# An antibody Fv against the helical face of a DUF1659 protein

Our target was a small DUF1659 domain-containing protein from Bacillaceae, and the sequence used may be just one domain of it. The site was a largely hydrophobic helical stretch, together with neighbouring strand and loop residues.

Target sequence: MAQTILIDRQLRLVYDLGLNKEGKQVFKSKTYSNVKPAADSDQLMAAALILSGLQQYPLFAAERLDVNEIQN

The binder was an antibody Fv, with a heavy chain (HC) and a light chain (LC).

Starting design: VH: QVQLVQSGAEMKKPGSSVKVSCKASGGTLTYYLVDWVRQAPGQGLEWMGGIFALLDETKYAEKFQGRLTITADRATNTAYMELSSLRFEDTAIYYCARGLDDREAKRIPGYWGQGTLVTVSS VL: DIVMTQSPLSLPVTPGEPASISCRSNQSLLYNNRLNFLNWYLQRPGQSPQVLIYFASNRAPGVPDRFSGSGSGTDFTLKISRVEAEDVGVYYCMQNLRAPYTFGPGTKVDIK

Everything here was computed: both structures and outcomes came from prediction, with no binding experiment behind them. Numbering runs sequentially along each chain, and residues without an HC or LC label belong to the target.

In the starting model, CDR-H3 lay along the helical stretch from D42 to G53, while CDR-H1 met I50 and L54. CDR-H2 covered A47, I50, L51 and L54 and reached the strand residues K30 and Y32. CDR-L3 met G53 and the loop beyond it. A script chose the mutations, and each mutant was built on and compared with the best design so far, which I'll call the reference.

## The helical stretch and its flanks

We begin with HC R103Y + LC Y101F, where the prediction was enhanced binding. In CDR-H3, the arginine had formed a salt bridge with D42. The tyrosine gave that up, but stayed against D42 and extended onto M45 and A46. In CDR-L3, the phenylalanine still rested on G53, without the hydrogen bond that tyrosine had made to its backbone. Nearby, LC R98 lost contact with Y57, and LC A99 lost a backbone hydrogen bond to Q55.

Broader nonpolar packing may have outweighed those losses, although we can't divide the credit between the mutations. Both were carried into the new reference.

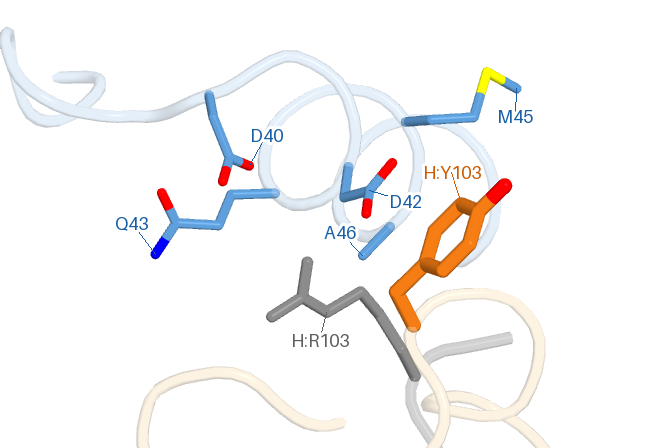
HC R103Y beside target D42, M45 and A46, with the old side chain in gray, the new one in orange and target residues in blue. Throughout, dashed lines are the polar contacts of just the one model drawn; the text follows the consensus of the predictions, so the two can differ.

Scoring placed HC E57G below the reference in predicted binding. This CDR-H2 glutamate had paired with K30 and leaned against Y32 and L51, whereas glycine only grazed L51 and L54. The cost could have come from the missing charge, the missing packing or a more flexible backbone, so the glutamate stayed.

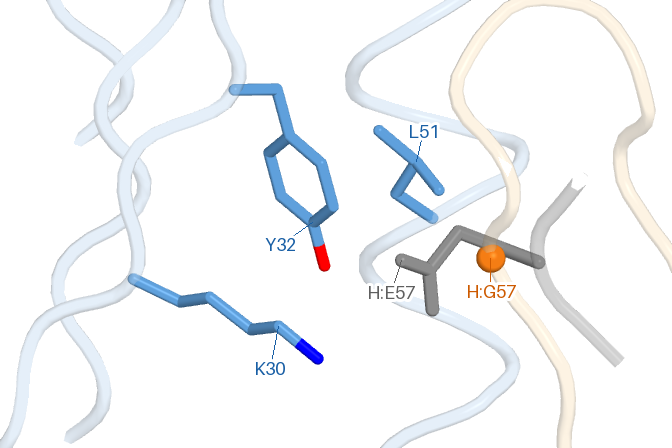
HC E57G with target K30, Y32 and L51.

HC L33A was probably a worse binder too, according to the model. The leucine in CDR-H1 had covered I50 and L54, and alanine hardly reached even I50. HC K106 also lost its contact with A46, while LC R98 regained Y57. The simplest inference is that this greasy patch needed more side chain than a methyl group could supply.

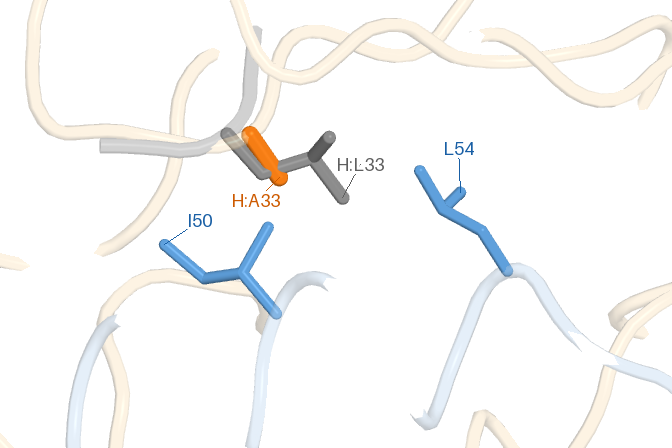
HC L33A with target I50 and L54.

In silico, HC Y103N + HC R107S lowered affinity for the target. Asparagine made a hydrogen bond to the backbone of D42, but left M45 and A46. Further along CDR-H3, HC R107 had bonded to the backbone of L49 and lain against L49, I50 and G53, and serine kept only I50. HC K106 again came away from A46. Both mutations put a short polar group on a mostly nonpolar surface, and either could have caused the decline.

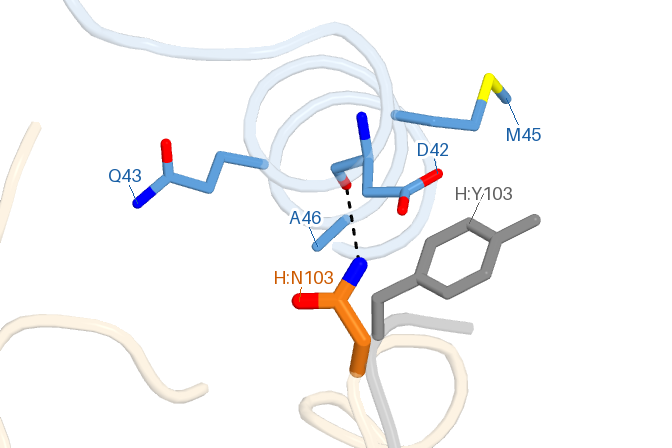
HC Y103N with target D42, Q43, M45 and A46.

## Where the helix meets the strands

HC Y32S + HC F52L pushed predicted binding upward. HC position 32, in CDR-H1, only brushed I50 as either tyrosine or serine. In CDR-H2, leucine met the same A47, I50 and L51 as phenylalanine had.

The contact changes came elsewhere. HC Y31 reached Q43 and LC F101 reached L54, while HC L33 left L54, HC L55 left L51, and HC R107 lost its hydrogen bond to L49. Smaller side chains may have let the loops settle differently, but these contacts don't really explain the gain. The pair joined the reference.

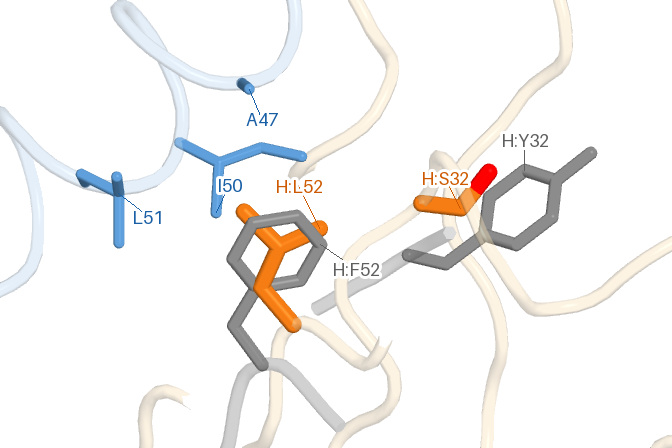
HC F52L and HC Y32S with target A47, I50 and L51.

HC L55F, when placed in that reference, shifted modelled binding favorably. The leucine in CDR-H2 had been touching just the target's Y32. Phenylalanine spanned Y32, V35 and L51, linking strand, loop and helix. HC L33 also recovered L54 and HC R107 recovered its hydrogen bond, though HC Y31 let go of Q43.

Because this was a single mutation, we can assign it the gain. A broad aromatic ring probably filled this hydrophobic corner better than leucine did, and it was carried forward.

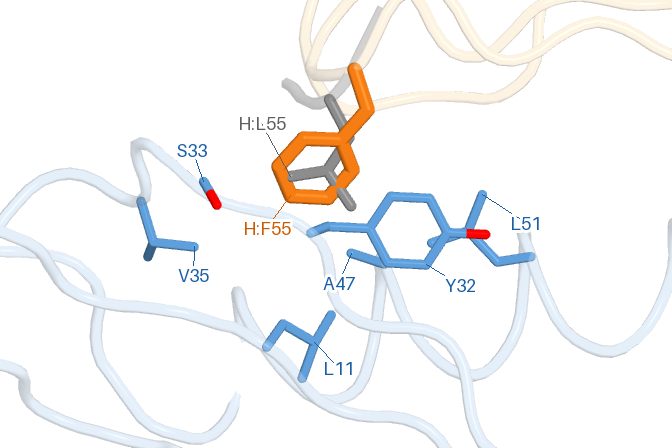
HC L55F with target L11, Y32, S33, V35, A47 and L51.

## CDR-H3 and its neighbouring loops

Next came HC K106Q + LC F37W, and the prediction was essentially no change in binding. Glutamine lay against A46 and I50 just as lysine had, which suggests that the length of this CDR-H3 side chain mattered more than its charge. LC position 37, in CDR-L1, made no consistent target contact with either ring. HC R107 picked up G53, but the reference stayed as it was.

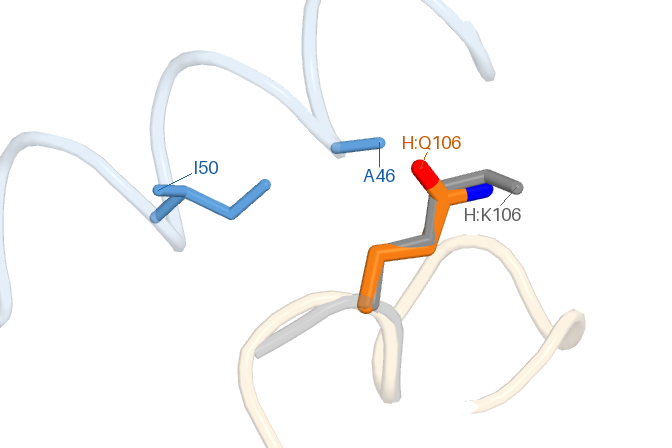
HC K106Q with target A46 and I50.

HC F55L + HC Y103P scored below the reference for predicted binding. Going back to leucine surrendered V35 and L51 and kept only Y32. Proline left D42 and M45 for a glancing contact with A46, and may also have constrained CDR-H3. HC Y31 regained Q43, evidently without making up the difference. Since the reversal undid an earlier gain, we can't say how much the proline added to the loss.

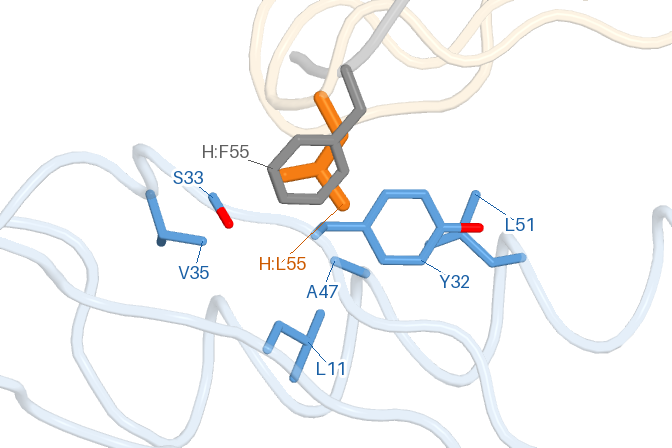
HC F55L with target L11, Y32, S33, V35, A47 and L51.

The model marked HC L54F + HC R107S as probably a much worse binder. HC L54, in CDR-H2, had only skimmed A47, and phenylalanine instead skimmed N34, V35 and K36, so the added bulk found no firm seat. Serine at HC position 107 retained I50 but lost the hydrogen bond to L49. That mutation had now appeared in two declines, although always with a partner.

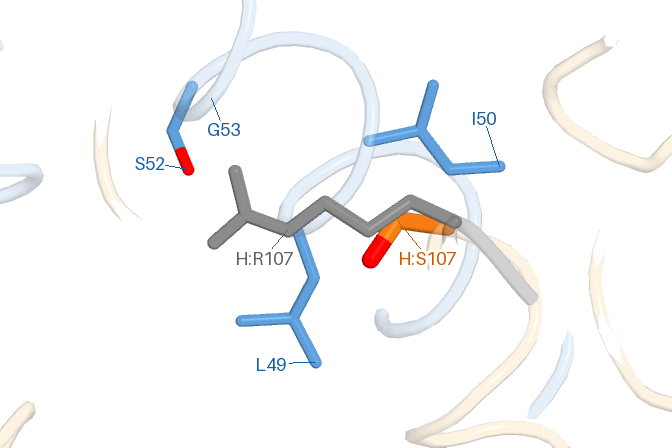
HC R107S with target L49, I50, S52 and G53.

In silico, HC R107T + LC A99S lowered affinity sharply. Threonine touched L49 and I50 without making arginine's hydrogen bond, and HC K106 slipped off I50. In CDR-L3, serine preserved alanine's backbone bond to G53 and its packing on L54. It added a hydrogen bond to the L54 backbone, but the one to Q56 disappeared. A hydroxyl may be costly to bury beside a leucine, though the arginine's removal could equally have been responsible.

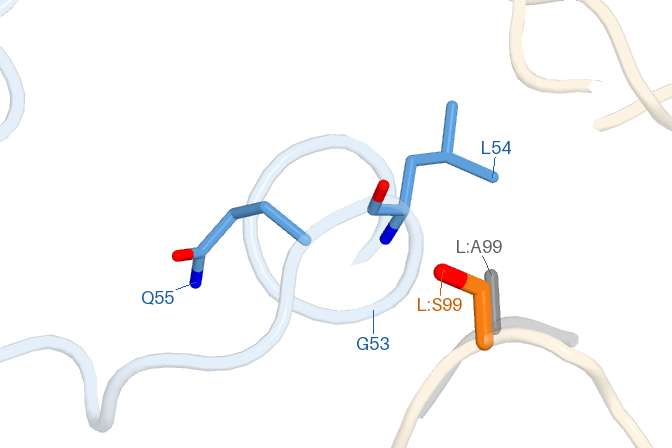
LC A99S with target G53, L54 and Q55.

HC L52I + HC R107K pushed predicted binding a long way down, conservative as both mutations look. Isoleucine, which branches closer to the backbone, kept I50 and L51 but lost A47. Lysine kept the positive charge and the hydrogen bond to L49, and lay against L49 and I50. HC K106 again lost I50.

So that hydrogen bond did not guarantee a good result, and recall that an earlier mutant improved while losing it. Arginine's shape may have helped position the loop, but here the isoleucine could also have done the damage.

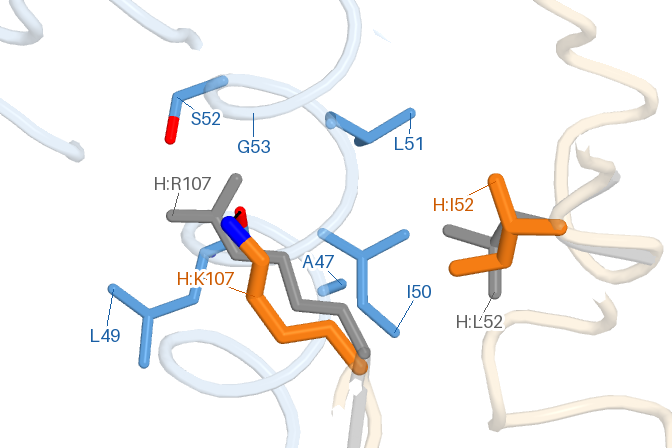
HC R107K and HC L52I with target A47, L49, I50, L51, S52 and G53.

HC Y103S + HC E104P, introduced into the reference, shifted modelled binding very unfavorably. Serine bonded to the backbone of D42, as asparagine had, but gave up the ring's packing on D42 and M45. Proline scarcely reached L49, where the glutamate had rested. Adjacent CDR-H3 positions thus lost their hold on the helix together, and the proline may have distorted the loop as well.

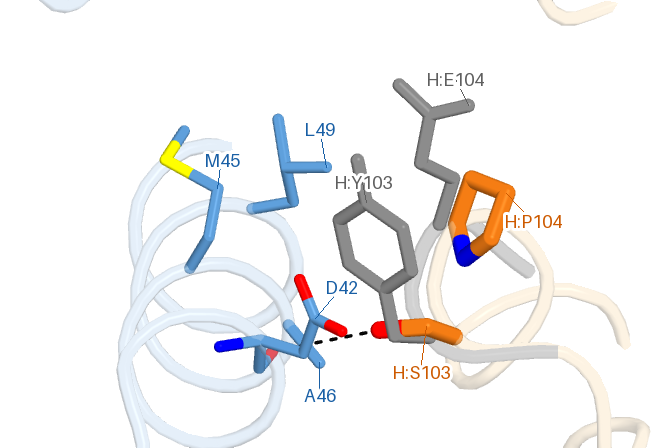
HC Y103S and HC E104P with target D42, M45, A46 and L49.

For HC F55L + HC K106G, the prediction was greatly reduced binding. Leucine held Y32 and L51 this time but missed V35. Glycine lost A46 and made only faint contact with I50. The disturbance spread along CDR-H3: HC Y103 traded M45 for Q43, HC E104 left L49, and HC R107 lost its hydrogen bond. Meanwhile, HC Y31 gained A39 and Q43.

Set beside the tolerated glutamine, this suggests that HC position 106 needed a substantial side chain to steady the loop, although the leucine probably contributed to the drop.

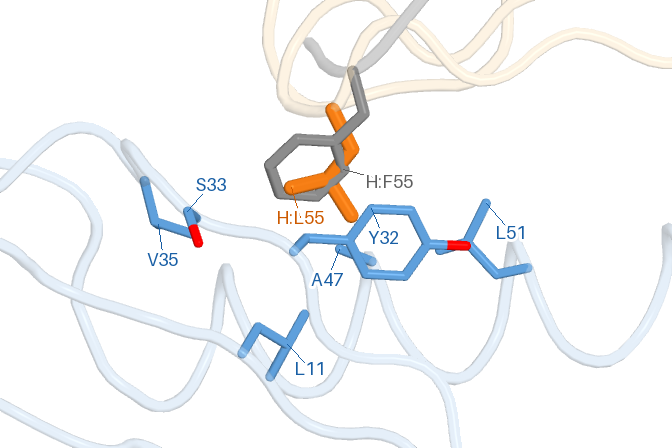
HC F55L shown against target L11, Y32, S33, V35, A47 and L51.

## The rim of the site

Scoring put HC E57Y below the reference in predicted affinity. Tyrosine lay against L51 and L54, but abandoned Y32 and the salt bridge with K30. Both a large replacement and a tiny one had now fared worse as single mutations. The likely reason is that glutamate complemented the strand residues in a way that packing on the helix could not replace.

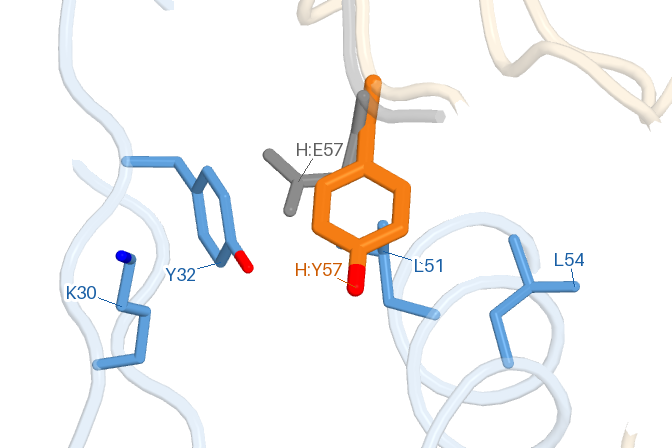
HC E57Y with target K30, Y32, L51 and L54.

HC S32H + LC L97H came out of the model as probably neutral. Before and after, HC position 32 just brushed I50, and LC position 97, in CDR-L3, just brushed G53. LC R98 gained a hydrogen bond to the backbone of Q56 with no evident benefit. Both positions seemed peripheral enough to accept histidine, and neither mutation was kept.

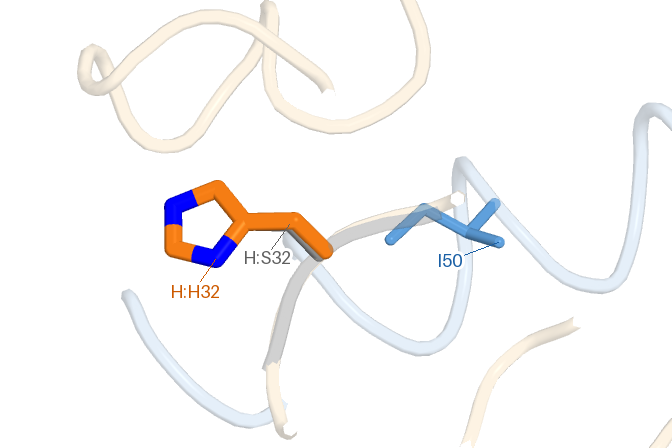
HC S32H with target I50.

## The whole interface

The best design overall carried HC Y32S + HC F52L + HC L55F + HC R103Y + LC Y101F. Its predicted binding was far better than that of the starting design, and its interface was modelled with confidence.

Final design: VH: QVQLVQSGAEMKKPGSSVKVSCKASGGTLTYSLVDWVRQAPGQGLEWMGGILALFDETKYAEKFQGRLTITADRATNTAYMELSSLRFEDTAIYYCARGLDDYEAKRIPGYWGQGTLVTVSS VL: DIVMTQSPLSLPVTPGEPASISCRSNQSLLYNNRLNFLNWYLQRPGQSPQVLIYFASNRAPGVPDRFSGSGSGTDFTLKISRVEAEDVGVYYCMQNLRAPFTFGPGTKVDIK

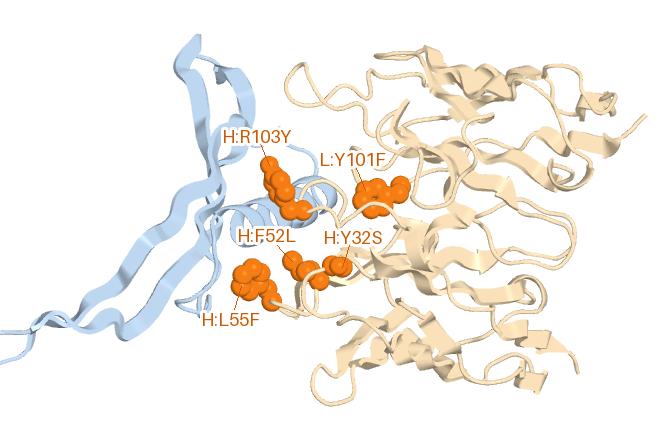
The whole final complex, with the target in pale blue, the binder in pale orange and the side chains that differ from the start as orange spheres.

So what did this target want? The predictions favored nonpolar coverage of the helical face and a charge partner beside it. Single mutations gave the firmest evidence: leucine at HC 33 over I50 and L54, phenylalanine at HC 55 across Y32, V35 and L51, and glutamate at HC 57 opposite K30.

Paired mutations pointed, less certainly, to leucine at HC 52, an aromatic ring at HC 103 over D42 and M45, a long side chain at HC 106 and arginine at HC 107. At the far end of the helix, the favored design had LC A99 bonding through its backbone to G53 and Q56, with LC F101 covering G53 and L54. HC 32, LC 37 and LC 97 looked tolerant.

The predictions argued against shortening the side chains that covered the helix, putting proline or glycine in the contacting part of CDR-H3, and giving up hydrophobic packing for a lone hydrogen bond.